Designing a Nanobody Against Lachrymatory Factor Synthase

The target is lachrymatory factor synthase from Saponaria officinalis; in onion, the enzyme of this name helps make the compound that brings tears. The binder is a nanobody, a single antibody domain that reaches its target mainly through three loops, CDR1, CDR2 and CDR3. Every structure and every outcome below comes from computer prediction; no binding has been measured in the laboratory.

Target sequence: MEKWEEKVRTKLKTRKPKEIWALFKDFFNLHKYFPNLKNSYGLHGTNGEPGCIRYCLGGSIKTDGGGDCIAFSKERLLAIDDVNMSLKYEIVECNIGFEGYESTVRISPNDDDDQGCVVEWGFSVEPFPGMRFDDLVGKYEVGLLKMVMAMEESLKNEDV
Starting nanobody sequence: QVQLVESGGGSVQAGGSLRLSCAASGYTFEDLIIAWFRQAPGKGDERVAVIIVITDTANYADSVKGRFTISQDNAKNTVYLQMNSLKPEDTALYYCASINVDYGDDVKYNWGQGTQVTVSS

A model of the two together, with the target as the first chain:
């Protein structure tokens, strides 16, 4: 069975790549900028160094038994490249059904606007029963958009 | 509820061009992600282009990159797919679809009815 792989992307017009990259490489603090997370924190290692592991606590999900539980994932940073502003991570444990999950984030210049950037978020995962591939891609597109909007809002509050 | 109405399909010779339109209503246009899908005979759906309305970010399938351009007209709540250098393999039923960005619990596409594109050799 082939893996599901896709990249989603969005552009920002007012923030340069390094500003956004600084937020993504703050690996343990994803919840500050990702509205889908209730919390995140470091479980192992030094923040931003390969081998470190973050805990991500999401929202409520329905189980097969009809009860609710809180979504979570434990995610290991596999690689980080400050020069190319990219990182790669994997899910080492979760309750959301993902198997063989790896993801990449890359920040690059916006070819159309020197004052902005492009954020790409890619994933590779084994097919998830009970979900369409295109619906998973849609969730990533929405999640990425919400994340970058929160990052822009956070950076506006820090401008002095 | 989002309603999507496609138009602009038709028949064209190989190498020709068509422009598809997707008019959206029933939701704030800026809060939509709008995609074009196509289904060719005997094949599954393919998402050929997507636009994130608020950031004006476009992305394309490799099969159409360089030939198709997705764009938007906010005054008309409409997304366009300009299809140039059309090939017989582009023959398909083309659908637009949308995602409401602010509905966070269960992200699913809202589908249009589709418009047929036929490219003759």
């Amino acid at each position: 069975m082939e893996k599901w792989e896709e990249k989603v992307r969005t552009k920002l017009k007012t923030r340069k790549p390094k500003e956004i990259w600084a937020l993504f490489k703050d690996f343990f603090n994803l919840h500050k900028y990702f509205p889908n997370l209730k919390n995140s924190y470091g479980l192992h290692g030094t923040n931003g160094e390969p081998g470190c592991i973050r805990y991500c606590l999401g929202g409520s999900i329905k189980t097969d038994g009809g009860g609710d539980c809180i979504a979570f994932s434990k995610e290991r940073l596999l690689a980080i490249d400050d020069v190319n502003m990219s990182l790669k991570y994997e899910i080492v444990e979760c309750n959301i059904g993902f198997e063989g999950y790896e993801s990449t984030v890359r920040i690059s210049p916006n070819d159309d606007d020197d004052q902005g950037c492009v954020v790409e978020w890619g994933f590779s995962v084994e097919p998830f029963p009970g979900m369409r591939f295109d619906d998973l891609v849609g969730k990533y597109e929405v999640g990425l958009l919400k994340m970058v909007m929160a990052m822009e809002e956070s950076l506006k509050n820090e401008d002095v | 509820q989002v309603q999507l109405v496609e138009s602009g399909g038709g028949s064209v010779q190989a190498g020709g061009s068509l422009r598809l339109s997707c008019a959206a209503s029933g939701y704030t246009f800026e809060d939509l992600i709008i995609a074009w899908f196509r289904q060719a005979p005997g094949k599954g759906d393919e998402r050929v282009a997507v636009i994130i309305v608020i950031t004006d970010t476009a992305n394309y399938a490799d099969s159409v990159k360089g030939r198709f351009t997705i764009s938007q007209d906010n005054a008309k709540n409409t997304v366009y797919l300009q299809m140039n250098s059309l090939k017989p393999e582009d023959t398909a039923l083309y659908y637009c679809a949308s995602i409401n960005v602010d509905y966070g619990d269960d992200v699913k596409y809202n589908w249009g009815q589709g418009t047929q594109v036929t490219v003759s050799s």

Residues are numbered sequentially along each chain, and every mutation is in the nanobody. The site on the target combines a strand, R9 to K11, with a helix running from about D134 to M149. The strand offers polar side chains and exposed backbone. The helix mixes acidic residues (D134, D135, E141) with greasy ones (V142, L145). In the starting model, CDR2 lies along the strand, with T55 and T57 hydrogen bonding to target T10, while I52 and I54 reach target L145. CDR3 covers the helix through I99, V101, V107 and Y109, and framework R47 forms a salt bridge with target E141. Each candidate is compared with the baseline, the best design so far.

1. The first candidate is N59D/D105P/Y109F, one mutation in CDR2 and two in CDR3. It is predicted to be strongly deleterious, so the baseline stays. Before the change, N59 packs against target R9, Y109 lies against target D134, and D105 only grazes target K139. Afterwards the model no longer places the nanobody with confidence, so no new contacts can be read. Proline stiffens a loop and phenylalanine lacks tyrosine's hydroxyl, but the trial cannot say which mutation does the harm.

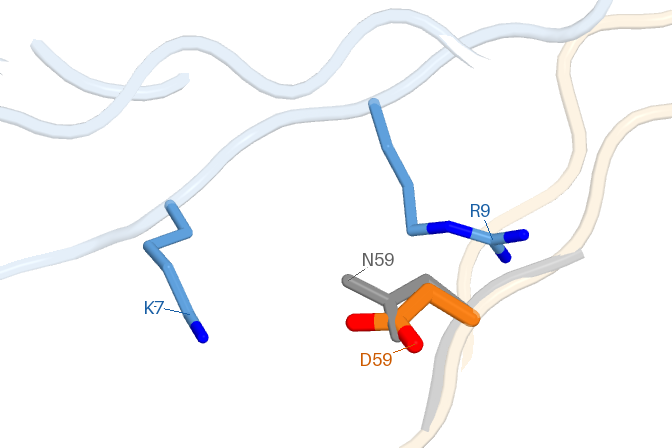
N59D, with the variant laid onto the earlier design's pose, near target K7 and R9; the old side chain is gray, the new one orange and the target's residues blue. Only one of the repeated predictions is pictured each time, with dashes for its possible hydrogen bonds; only those that persist from model to model count as bonds in the text.

2. The next candidate is I52M/G104Y, which pairs a CDR2 mutation with one in CDR3. Predicted affinity rises, and this design becomes the new baseline. I52 sits against target T10 and L145; M52 keeps T10 but exchanges L145 for E141. At 104, glycine has almost nothing to offer, whereas Y104 packs on target N36, V142 and K146. N59 also gains a hydrogen bond to target R9. The added aromatic surface probably helps, though the two mutations are not separated.

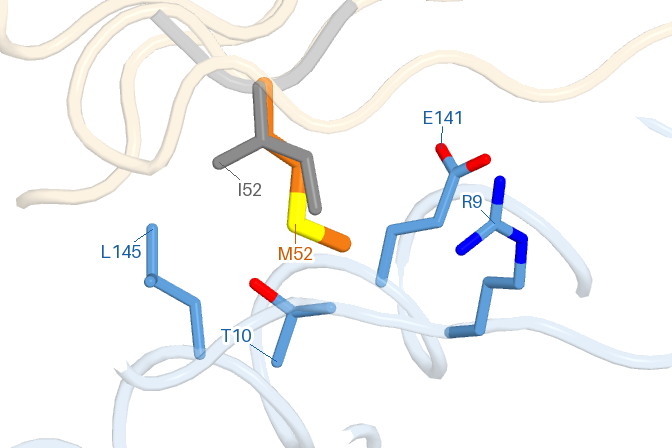
I52M beside target R9, T10, E141 and L145.

3. I54D/Y104F changes CDR2 and the newly introduced CDR3 tyrosine. Predicted binding is far weaker, and the baseline is kept. I54 packs on target L145, a greasy contact that a charged aspartate would be expected to serve badly. Y104F is the milder change, removing only a hydroxyl from a ring that touches target N36, V142 and K146. The interface is no longer modelled with confidence, so blame cannot be divided firmly.

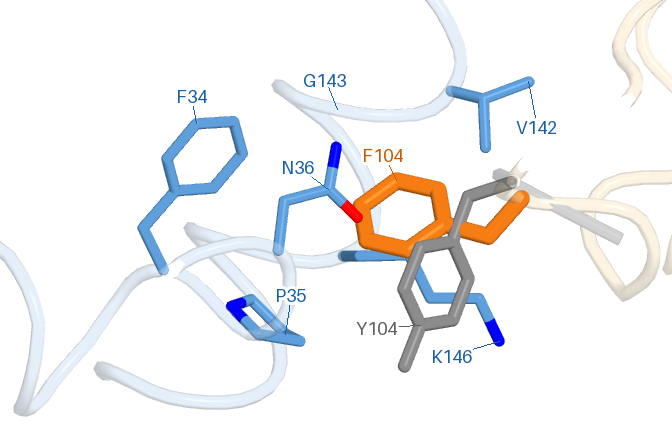
Y104F near target F34, P35, N36, V142, G143 and K146.

4. I54S/T57P/A58L places three mutations in CDR2. The combination is predicted to be strongly deleterious and is set aside. In the baseline, I54 covers target L145, T57 bonds to target T10 and to the backbone of K11, and the backbone of A58 bonds to target R9. Serine offers less greasy surface than isoleucine, and proline has no hydroxyl to replace threonine's. Either loss could matter, but with no confident pose left, the three effects stay tangled.

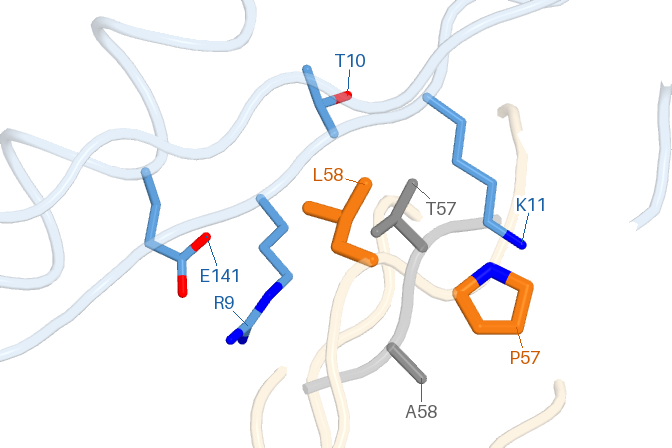
T57P and A58L along target R9, T10 and K11, with E141 also drawn.

5. V50D is a single mutation at the start of CDR2. Predicted affinity falls sharply, so the baseline does not change. V50 makes only slight contact with target E141, which might suggest a tolerant position. Aspartate, however, brings a negative charge towards a residue that is already negative, and repulsion is a likely reason for the loss. The model gives no reliable pose for the variant, so this remains an inference from the baseline.

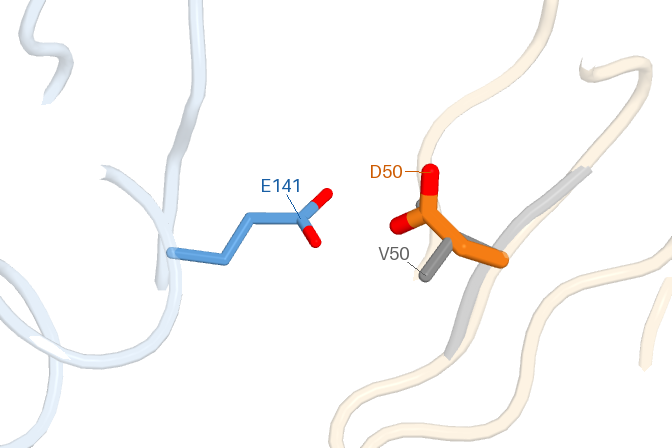
V50D, with the variant laid onto the earlier design's pose, facing target E141.

6. M52F/V101L/Y103D combines one CDR2 mutation with two in CDR3. It is predicted to be deleterious, and the baseline holds. The mutated residues themselves look well placed: F52 keeps target T10 and E141 and adds L145, while L101 stays on L145 and gains a backbone hydrogen bond to K146. Residue 103 has no steady contact before or after. The losses lie elsewhere, as T55 gives up its hydrogen bond to target T10 and T57 its packing on R9 and T10. Framework D45 also comes near target D134, a pairing of like charges. Which mutation causes these shifts is unclear.

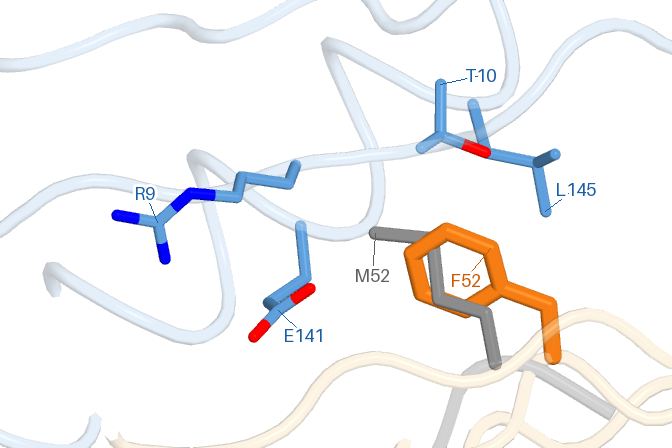
M52F among target R9, T10, E141 and L145.

7. T55I/Y109F changes one residue in CDR2 and one in CDR3. Predicted binding is much weaker, so neither mutation is carried forward. T55 hydrogen bonds to target T10, and isoleucine has no polar group to do the same. Y109 packs on target D134, where phenylalanine would keep the ring but not the hydroxyl. Both changes remove polarity, a plausible common problem, but the variant's pose is too uncertain to show which one counts.

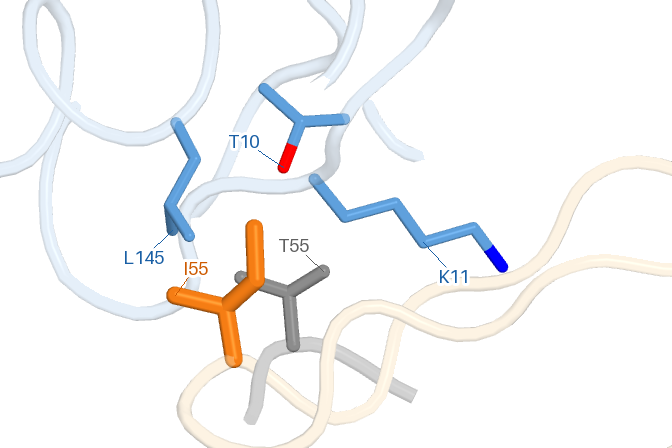
T55I near target T10, K11 and L145.

8. Y109N tests the same CDR3 position alone. It is predicted to be strongly deleterious, and the baseline remains in place. Y109 rests on target D134, at the acidic start of the helix. Asparagine is polar but much smaller, with neither the aromatic ring nor the hydroxyl of tyrosine, and losing that bulk probably hurts. No confident interface survives in the model, so the replacement's own contacts cannot be described.

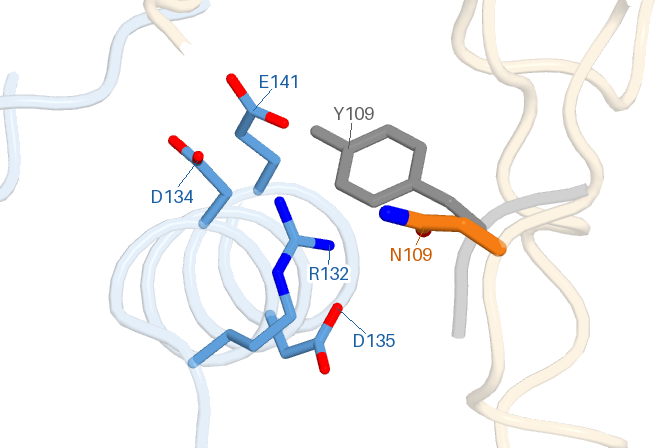
Y109N, with the variant laid onto the earlier design's pose, near target R132, D134, D135 and E141.

9. V107A trims a CDR3 side chain down to a single methyl group. Predicted affinity falls, though not drastically, and the baseline stands. V107 packs on target G138, K139 and V142; A107 keeps only K139. Elsewhere, N59 loses its hydrogen bond to target R9, and framework W111 leaves R132. New contacts appear as well, with R47 pairing with target E6 and Y109 bonding to target E141, but they do not make up the difference. Less greasy surface on the helix is the likely cost.

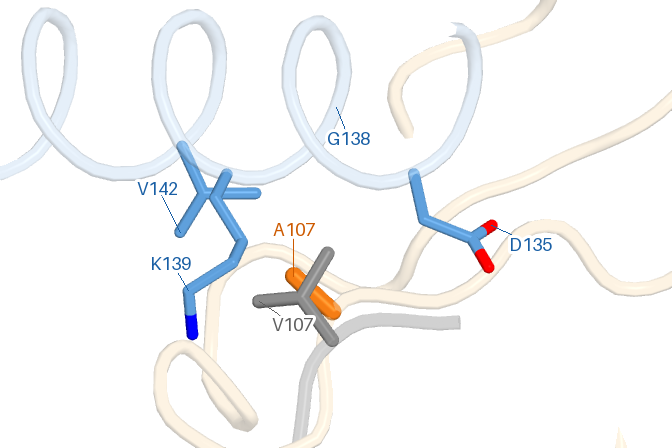
V107A against target D135, G138, K139 and V142.

10. D56S/T57I/I99T puts two mutations in CDR2 and one in CDR3. The set is predicted to be strongly deleterious and is dropped. D56 bonds through its backbone to target K11, T57 bonds to T10 and to the backbone of K11, and I99 packs on target G138. Isoleucine cannot replace the hydroxyl of T57, and threonine is less greasy than I99. Both are reasonable suspects, but the lost pose leaves them unseparated.

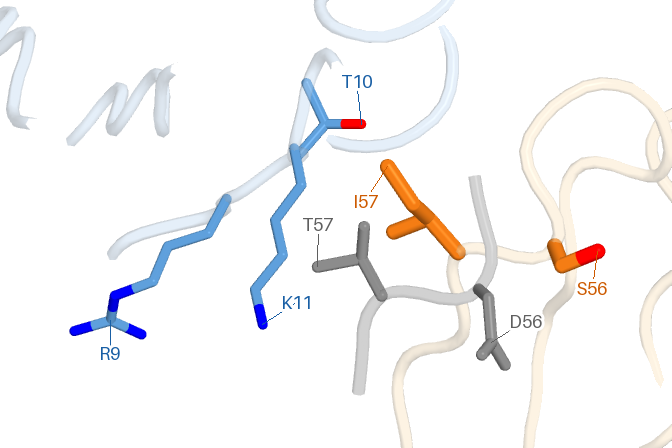
T57I and D56S beside target R9, T10 and K11.

11. T57S makes a much gentler change at the CDR2 threonine. It is predicted to be essentially neutral, so the baseline is left as it was. S57 still hydrogen bonds to target T10 and to the backbone of K11, though it no longer packs on R9 or K11. The backbone bond from A58 to target R9 disappears, while M52 picks up L145. Serine retains the hydroxyl and loses only a methyl group, which fits the small effect.

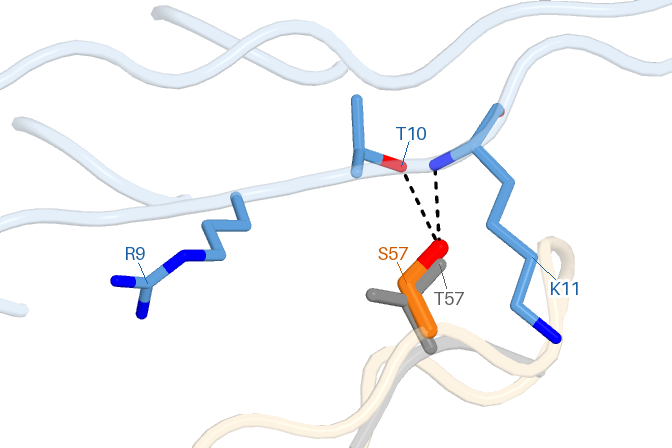
T57S next to target R9, T10 and K11.

12. D105G removes a charged side chain from CDR3. This single mutation is predicted to be strongly beneficial and gives a new baseline. D105 has no steady contact with the target, whereas the backbone of G105 hydrogen bonds to target K139. I33 and M52 now reach L145, and V50 packs on E141. Some contacts go: F37 leaves D134, and A58 and N59 loosen from R9. Glycine's flexibility may let the loop settle closer to the helix.

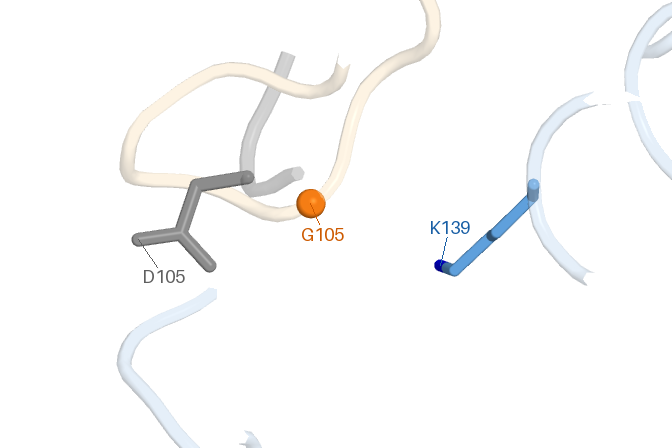
D105G beside target K139.

13. I99T returns to CDR3, this time on its own. Predicted binding is far weaker, and the baseline is retained. I99 packs on target G138, while T99 does little more than graze V142. Nearby, Y103 loses its hydrogen bond to target S60, and Y104 also leaves S60. New CDR2 bonds to target R9 and K11 do not rescue the design. A shorter, more polar side chain seems a poor substitute for isoleucine against the helix.

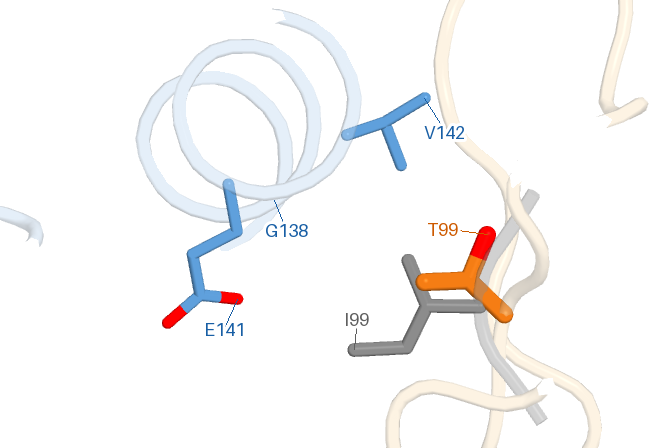
I99T near target G138, E141 and V142.

14. T28P/Y103D/V107T changes one residue in CDR1 and two in CDR3. Predicted affinity rises, and all three mutations enter the new baseline. Residue 28 has no steady contact before or after. Y103 gives up a hydrogen bond to target S60, and D103 barely reaches that residue. V107 packs on target D135 and K139; T107 stays on D135 and adds a hydrogen bond to its backbone. A58 also recovers its backbone bond to R9. The hydroxyl at 107 is a plausible contributor, but the trial does not isolate it.

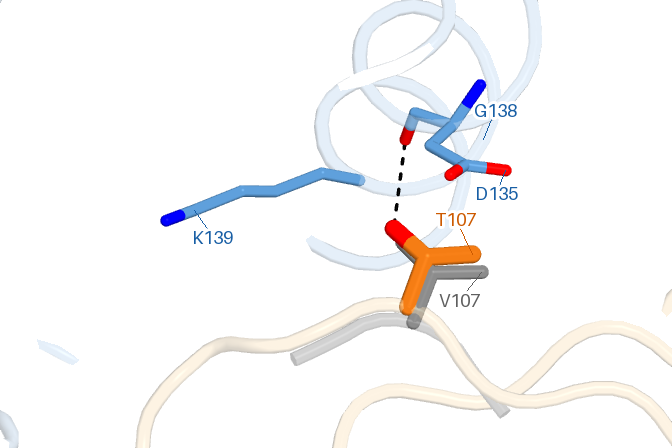
V107T near target D135, G138 and K139.

15. T55L swaps the CDR2 threonine for a larger, greasy residue. It is predicted to be deleterious, so the baseline is unchanged. T55 hydrogen bonds to target T10; L55 loses that bond but packs on T10, L12 and L145. Around it, I54 leaves L145, T57 leaves R9, and A58 loses its backbone bond to R9. Leucine gains greasy contact but cannot hydrogen bond through its side chain, which probably suits this polar strand less well.

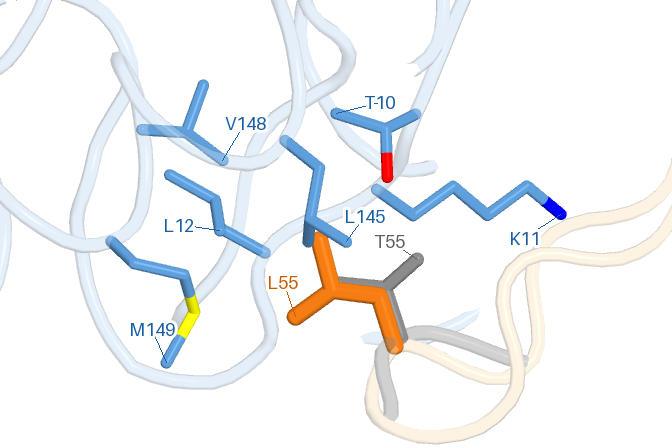
T55L among target T10, K11, L12, L145, V148 and M149.

16. T107N replaces one polar CDR3 side chain with another. Predicted binding drops severely, and T107 stays in the baseline. T107 bonds to the backbone of target D135, while N107 loses that bond and packs on K139 and V142 instead. V50 also leaves E141, and V101 leaves K139 and V142. F37 and K108 gain contacts near the acidic end of the helix, without compensating. Polarity alone is evidently not enough here; asparagine's larger side chain may not fit in threonine's place.

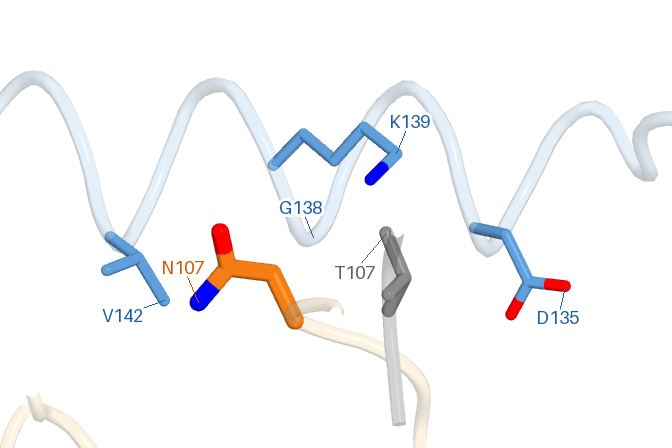
T107N near target D135, G138, K139 and V142.

17. T55S/Y104W joins a small CDR2 change to a larger one in CDR3. The pair is predicted to be strongly deleterious, and the baseline survives. S55 keeps the hydrogen bond to target T10. Y104, by contrast, packs on S60, I61, K62 and D68 and bonds to D68, and W104 loses all of this, only brushing K146. The whole pose shifts, and T107 loses its bond to D135. The contacts point towards tryptophan, whose bulk may not fit, but the mutations were not tested apart.

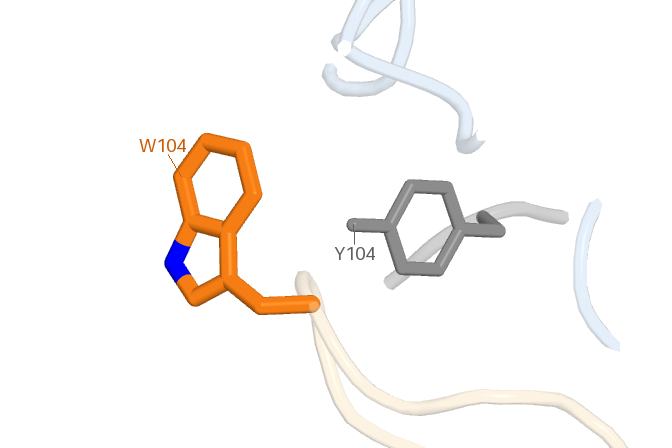
Y104W, with the old binder laid onto the new pose; no target residue is close enough to be drawn.

The best design overall is the fourteenth candidate. Relative to the start it carries T28P/I52M/Y103D/G104Y/D105G/V107T, and its predicted binding is far stronger.

Final nanobody sequence: QVQLVESGGGSVQAGGSLRLSCAASGYPFEDLIIAWFRQAPGKGDERVAVIMVITDTANYADSVKGRFTISQDNAKNTVYLQMNSLKPEDTALYYCASINVDDYGDTKYNWGQGTQVTVSS

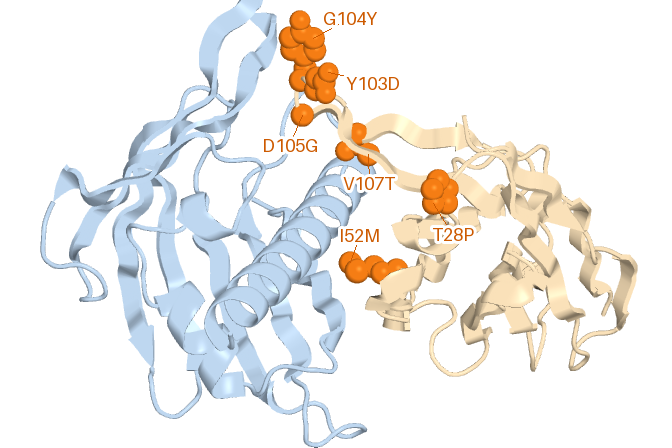
The whole final complex, with the target pale blue, the binder pale orange, and the side chains that differ from the start shown as orange spheres.

What does this target want from a binder? Along the R9 to K11 strand, the predictions favor small side chains with a hydroxyl. Threonine serves at 55, where leucine alone is worse, and threonine or serine serves at 57. Against the helix, they favor a greasy isoleucine at 99, and at 50 they warn against an acid facing E141. Position 109 favors tyrosine: asparagine fails alone, and phenylalanine appears only in failing combinations. Position 107 favors threonine over alanine or asparagine, though its advantage over valine comes from a combined trial.

Glycine at 105 has the clearest support, as a single mutation with a large predicted gain. Tyrosine at 104 makes rich contacts with S60 to K62 and D68, but it arrived together with M52, and its replacements were never tested alone. The same caution covers I54, whose polar replacements failed only in company. Overall, the predictions favor keeping hydroxyls on the strand, greasy and aromatic side chains on the helix, and negative charge away from E141.